# Side-chain substitutions in a minibinder against RusA

The site on the Holliday junction resolvase RusA from Allisonella posed a problem of mixed chemistry: a helix and a neighbouring strand presented hydrophobic side chains among charged ones, which are costly to bury without a partner. Variants of a 67-residue helical minibinder were each ranked against the reference, meaning the best design up to that point. All structures and binding effects described here were computed, not measured.

Target sequence: MKLIYEGKLPSLNELVDKGRTNRYVGARFKKRLTNKLAWIFKAQAKGKRYQEHVNIAIHCYEGSYRRDDDNVLSGACKVILDSLQVAGIIKNDSPRYVHLKPERFQSEDKSYYTVVEIEEADE

Starting binder and initial reference: MTEMEKLEKLLYDTMEDLMVRRGKRIAKALSINFYMLMDLGATEEQMEGLIPTAQKAIAEYERRQAQ

The two are predicted to dock like this:
Amino acid sequence: MKLIYEGKLPSLNELVDKGRTNRYVGARFKKRLTNKLAWIFKAQAKGKRYQEHVNIAIHCYEGSYRRDDDNVLSGACKVILDSLQVAGIIKNDSPRYVHLKPERFQSEDKSYYTVVEIEEADE
Amino acid sequence: MTEMEKLEKLLYDTMEDLMVRRGKRIAKALSINFYMLMDLGATEEQMEGLIPTAQKAIAEYERRQAQ
Repeated sequence: MKLIYEGKLPSLNELVDKGRTNRYVGARFKKRLTNKLAWIFKAQAKGKRYQEHVNIAIHCYEGSYRRDDDNVLSGACKVILDSLQVAGIIKNDSPRYVHLKPERFQSEDKSYYTVVEIEEADE
Repeated sequence: MTEMEKLEKLLYDTMEDLMVRRGKRIAKALSINFYMLMDLGATEEQMEGLIPTAQKAIAEYERRQAQ
């Protein structure tokens, strides 16, 4: 199954910085973002849910070179895995249930988007 | 119309306009619409209840593209 988010996800540093501004502001920001992504993914998933071990590819397309790969990938993985769980698409993100394959790319049109590909892990 | 029916109509019509008239991809149309609805103050319960309407708009768009 392929799910797409068109938008700029926060990096790990940006998520941390929101929490330092005010703990309630940081918690609300993350909750709103997680819920937004969960609703977007639910609309695309059409009721598909995974009960067994899955491979999840998280392909982050960046519109600039300003953000470091480790911060981009860490931030995206955190929000996306939480959103997939809130959406009920996956059971949880522990290694028993998820083999994670994050990768950073440059977009051709300077847009920011993330492609999430989920497949059952038969082997 | 109930408040929920107004939100359903807004979502469906805006999804259709973005995808058909403005040529936006499904994922972009979803991002714009759900941001708009959250900014207008839709509750979590209302947003959950709007998922089927979003799916209906997507399915109709995909049906048209297959013709």

## 1. Arg25Thr + Met38Tyr

Binder loop residue Arg25 formed a salt bridge with target Glu6, and Met38 in helix 2 lay against target Arg32, Lys36 and Trp39. With both mutations in place, the target was predicted to be engaged far better, and this mutant became the reference.

Thr25 hydrogen-bonded to target Glu6. Tyr38 kept the methionine's packing and added hydrogen bonds to target Asn35 and, through the backbone, Arg32, while binder Asp39 paired with target Lys36. Either mutation could have supplied the gain.

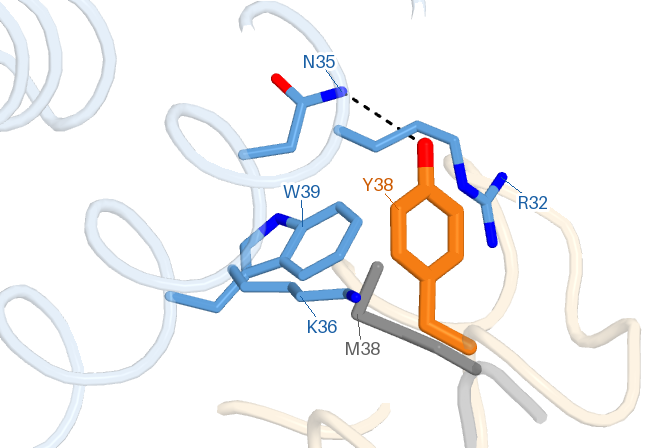
Met38Tyr is shown with the old side chain gray, the new one orange, and target Arg32, Asn35, Lys36 and Trp39 blue. Each close-up shows one of several predicted models, with close polar atoms joined by dashes; the discussion ignores those that don't recur across predictions.

## 2. Lys28His + Glu44Leu

Lys28 in binder helix 2 touched target Glu6, while Glu44 in helix 3 hydrogen-bonded to target Asn35 and contacted Trp39. The computed verdict was that binding worsened.

His28 still met target Glu6, but Leu44 could only rest against target Asn35, and binder Ser31 and Tyr35 lost their hydrogen bonds to the target strand. These polar losses may explain the decline.

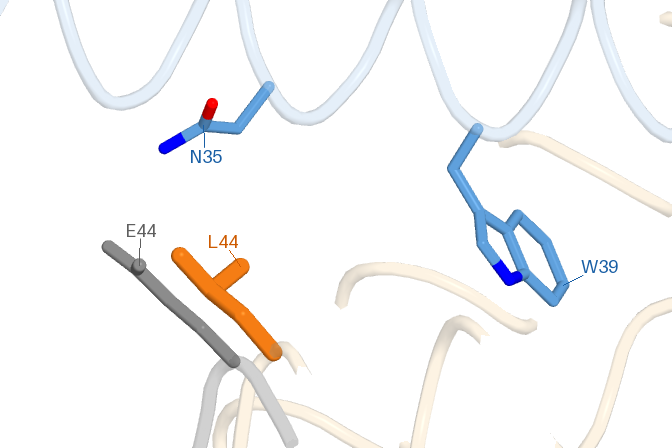
Glu44Leu is shown with target Asn35 and Trp39.

## 3. Ile51Val

Ile51 in binder helix 3 rested on target Trp39. Ile51Val was predicted to roughly preserve affinity, and the reference stood. Valine contacted target Trp39, Lys42 and Ala43, suggesting that isoleucine's extra carbon was dispensable.

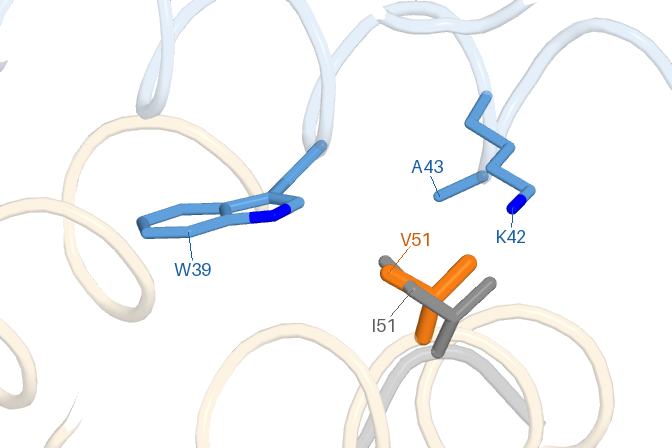
Ile51Val is shown with target Trp39, Lys42 and Ala43.

## 4. Leu30Glu

Leu30 in binder helix 2 sat against target Ile40, Ala43 and Gln44. In the computation, Leu30Glu appeared to compromise binding severely. The binder could not be placed reliably, plausibly because a carboxylate is costly to bury against this largely nonpolar patch.

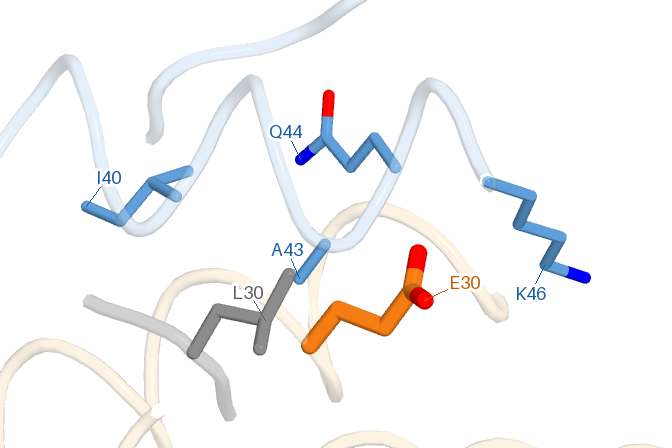
Leu30Glu is shown with target Ile40, Ala43, Gln44 and Lys46.

## 5. Met47His + Glu62Ile

In binder helix 3, Met47 lay on target Trp39 and Glu62 formed a salt bridge with target Lys46. With both replaced, the binder was predicted to underperform the reference by a wide margin.

His47 kept contact with target Trp39, including a backbone hydrogen bond, but Ile62 found no lasting partner. Binder Ser31 and Tyr35 also lost their hydrogen bonds. Either the missing salt bridge or the more polar residue 47 could have been responsible.

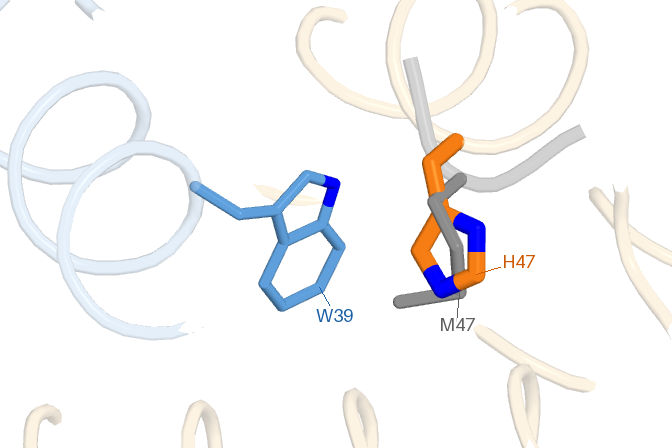
Met47His is shown with target Trp39.

## 6. Leu30Lys + Tyr35Phe

In binder helix 2, Leu30 covered target Ile40, Ala43 and Gln44, while Tyr35 hydrogen-bonded to target Tyr5 and leaned on Tyr5 and Lys36. The pair produced much weaker predicted binding, with no dependable arrangement of the complex. As in mutant 4, a charge at position 30 was a likely cause, although removing the tyrosine hydroxyl may have contributed.

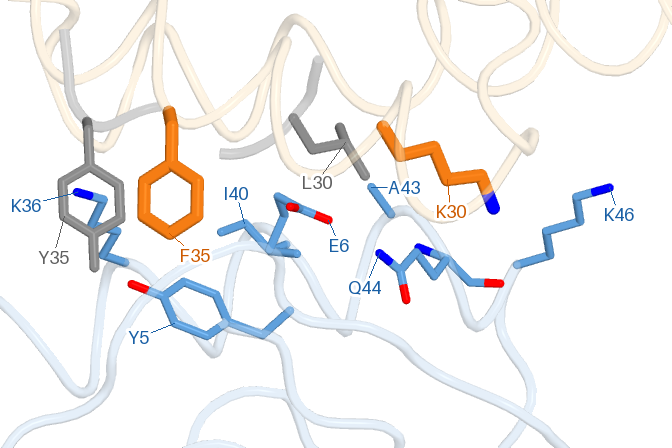
Leu30Lys + Tyr35Phe is shown with target residues including Tyr5, Lys36, Ile40, Ala43 and Gln44.

## 7. Tyr35Ile + Ile51Trp

Binder Tyr35 contacted target Tyr5 and Lys36, and binder Ile51 touched target Trp39. With these mutations, the modelled target was engaged less well than by the reference.

Ile35 met target Tyr5 and Glu6 without a hydrogen bond, and Trp51 spanned target Trp39, Lys42 and Ala43. Binder Thr25 lost its bond to target Glu6, and binder Leu30 left target Ile40. The bulky indole may have shifted the binder, but its effect was not isolated.

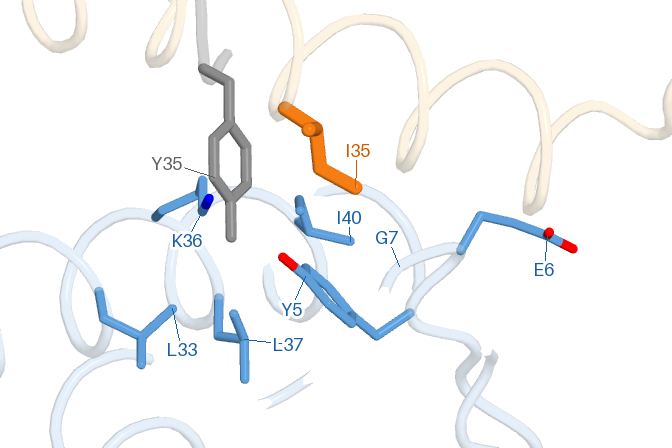
Tyr35Ile is shown with target residues including Tyr5, Glu6 and Lys36.

## 8. Ala27Arg + Met47Phe

Ala27 in binder helix 2 abutted target Ile4, and binder Met47 contacted target Trp39. The predicted verdict was greatly worsened binding. No trustworthy model of the complex emerged, so crowding by either larger side chain remained conjecture.

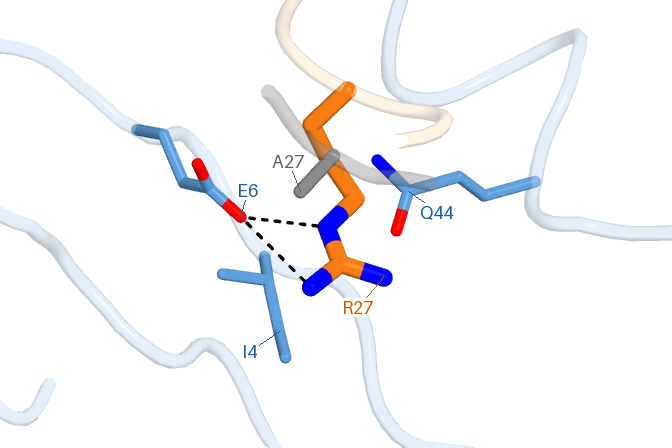
Ala27Arg is shown with target Ile4, Glu6 and Gln44.

## 9. Glu48Trp + Ile51Val

Glu48 in binder helix 3 hydrogen-bonded to target Trp39 and formed a salt bridge with target Lys42, while binder Ile51 touched the same tryptophan. The pair was predicted to enhance affinity and was carried forward.

Trp48 spread across target Ala38, Trp39, Lys42 and Val86, and Val51 made the contacts seen in mutant 3. Because Ile51Val alone had been neutral, the gain probably came from the indole, whose broad packing apparently outweighed the lost polar bonds.

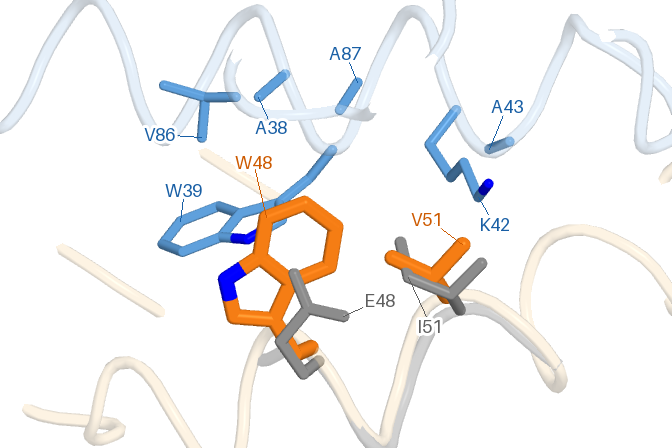
Glu48Trp + Ile51Val is shown with target Ala38, Trp39, Lys42, Ala43, Val86 and Ala87.

## 10. Tyr35Asp

Binder Tyr35 still hydrogen-bonded to target Tyr5 and lay against Tyr5 and Lys36. By calculation, Tyr35Asp appeared to boost binding, and the mutant became the reference.

Asp35 formed salt bridges with target Arg32 and Lys36. Binder Ser31 switched its hydrogen bond from the target Glu6 backbone to Lys36, and binder Leu11 and Leu30 reached target Trp39. Charge pairing, unavailable to the phenylalanine and isoleucine tried earlier, was the likely advantage.

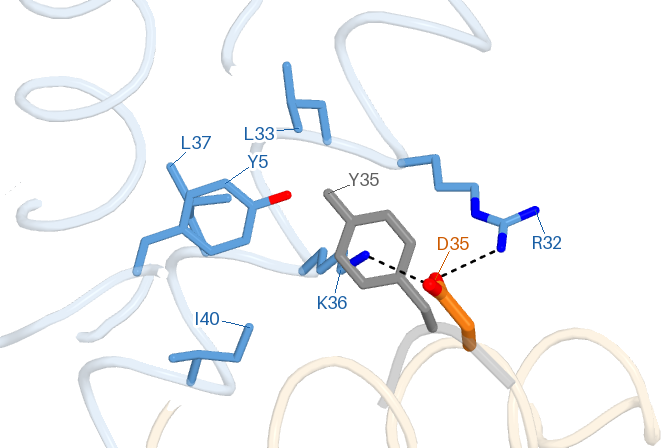
Tyr35Asp is shown with target residues including Tyr5, Arg32 and Lys36.

## 11. Thr25Ile

Thr25 in the binder loop touched and hydrogen-bonded to target Glu6. With Thr25Ile in place, the binder fell far short of the reference in predicted binding.

Ile25 held no persistent contact, and new salt bridges from binder Glu16 to target Lys2 and binder Lys24 to target Asp109 suggested a displaced binder. Since threonine and isoleucine are both beta-branched, the lost hydroxyl was the probable cause.

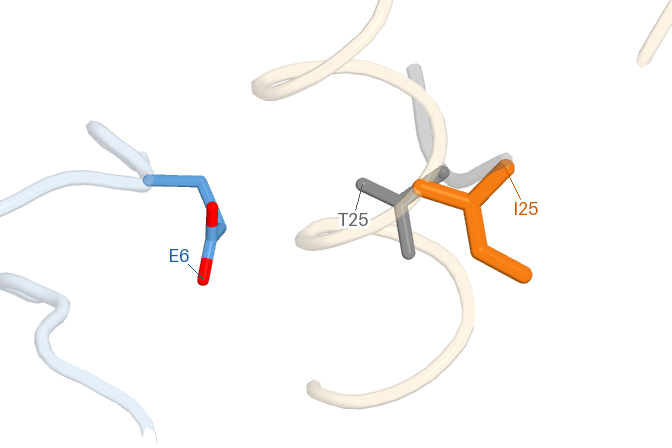
Thr25Ile is shown with target Glu6.

## 12. Ile26Gly + Leu30Met

In binder helix 2, Ile26 only grazed target Gln44, whereas Leu30 contacted target Trp39, Ile40, Ala43 and Gln44. The pair left predicted binding essentially unaltered and was not retained.

Gly26 had no stable partner, and Met30 covered target Trp39, Ile40 and Ala43. Unlike glutamate or lysine, methionine presumably preserved the hydrophobic fit.

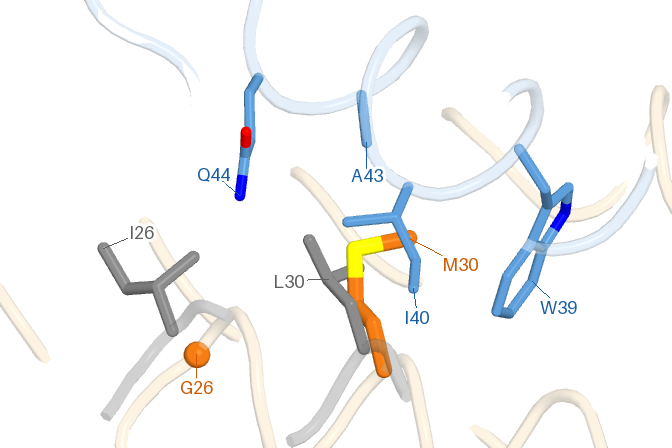
Ile26Gly + Leu30Met is shown with target Trp39, Ile40, Ala43 and Gln44.

## 13. Thr25Ser + Tyr38Leu

Binder Thr25 hydrogen-bonded to target Glu6, and binder Tyr38 by now contacted only target Arg32. With both mutations, the target was predicted to be engaged about as well as by the reference, which was kept.

Ser25 retained the hydrogen bond and Leu38 the packing. This supported a role for the hydroxyl at 25 and suggested that 38 needed no aromatic ring in this background.

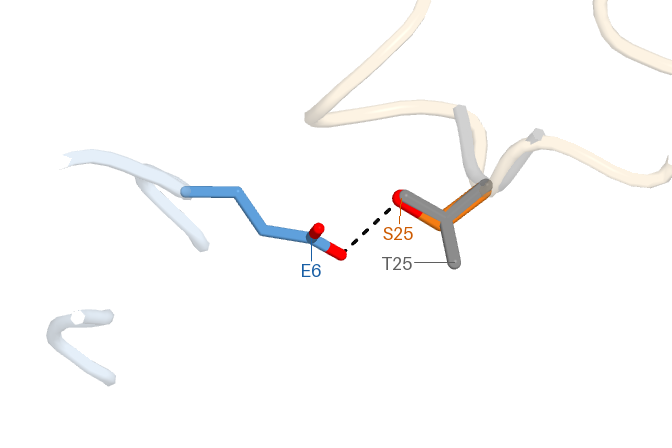
Thr25Ser is shown with target Glu6.

## 14. Ser31Tyr + Met47Leu

Ser31 in binder helix 2 hydrogen-bonded to target Lys36, and binder Met47 met target Trp39 through packing and a backbone hydrogen bond. Computed binding held about steady, leaving the reference unchanged.

Tyr31 lay along target Tyr5, Glu6, Gly7 and Lys36, while Leu47 kept only the backbone bond. New packing may have offset the lost interactions.

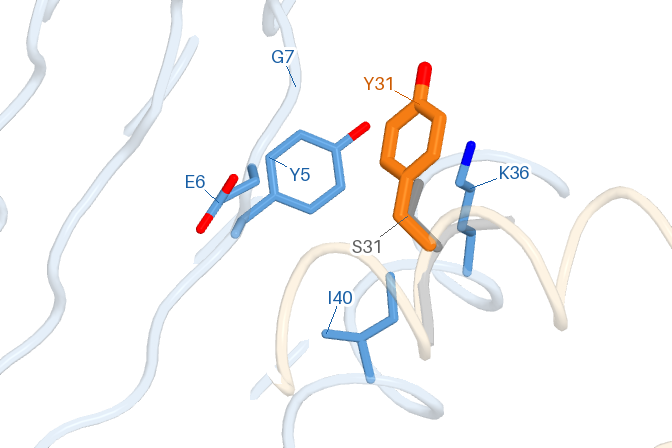
Ser31Tyr is shown with target Tyr5, Glu6, Gly7, Lys36 and Ile40.

## 15. Glu8Gln

Glu8 in binder helix 1 made no sustained contact with the target. Glu8Gln was predicted to leave affinity about the same and was not adopted. Gln8 likewise lacked a partner, consistent with a position outside the interface.

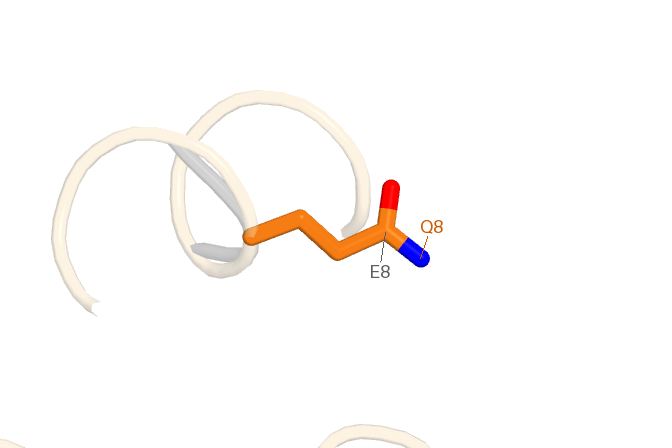
Glu8Gln is shown with no target residue near enough to draw.

## 16. Thr25Arg + Gln55Met

Binder Thr25 bonded to target Glu6, while Gln55 in helix 3 hydrogen-bonded to the target Lys42 backbone and touched Ala43. In the modelling, the pair appeared to weaken binding greatly.

Arg25 did not recover its original salt bridge, and Met55 contacted target Ala43 and Lys46 without a hydrogen bond. New contacts with target Lys2 and Tyr113 suggested displacement. The resemblance to mutant 11 pointed to position 25, although Gln55Met may have contributed.

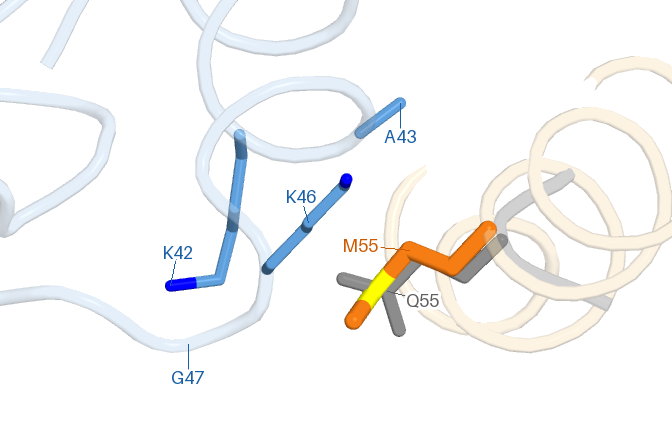
Gln55Met is shown with target Lys42, Ala43, Lys46 and Gly47.

## Final design and target preferences

Mutant 10 was the best overall. It carried Arg25Thr + Tyr35Asp + Met38Tyr + Glu48Trp + Ile51Val and was predicted to bind far better than the start, with a confidently modelled interface.

Final sequence: MTEMEKLEKLLYDTMEDLMVRRGKTIAKALSINFDMLYDLGATEEQMWGLVPTAQKAIAEYERRQAQ

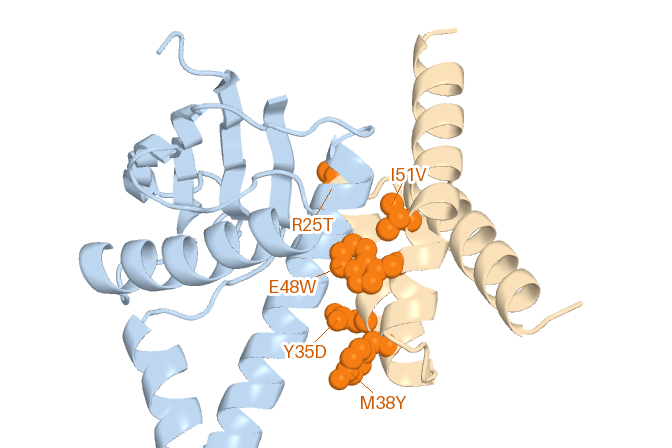
The final complex is shown with the target pale blue, the binder pale orange, and side chains that differ from the start as orange spheres.

The predictions favored a hydrophobic centre over target Trp39, Ile40 and Ala43, built from leucine or methionine at binder position 30, tryptophan at 48 and a compact aliphatic residue at 51, with Phe34 and Met47 alongside. Around it, they favored a small hydroxyl side chain at 25 for target Glu6 and aspartate at 35 for target Arg32 and Lys36. Binder positions 8, 26, 31 and 38 tolerated change.

The predictions disfavored a charge at 30 and loss of the hydroxyl at 25. On the weaker evidence of paired mutations, they also argued against bulky residues at 27 and 51, aromatic rings at 47, and nonpolar replacements for binder Glu44, Gln55 and Glu62.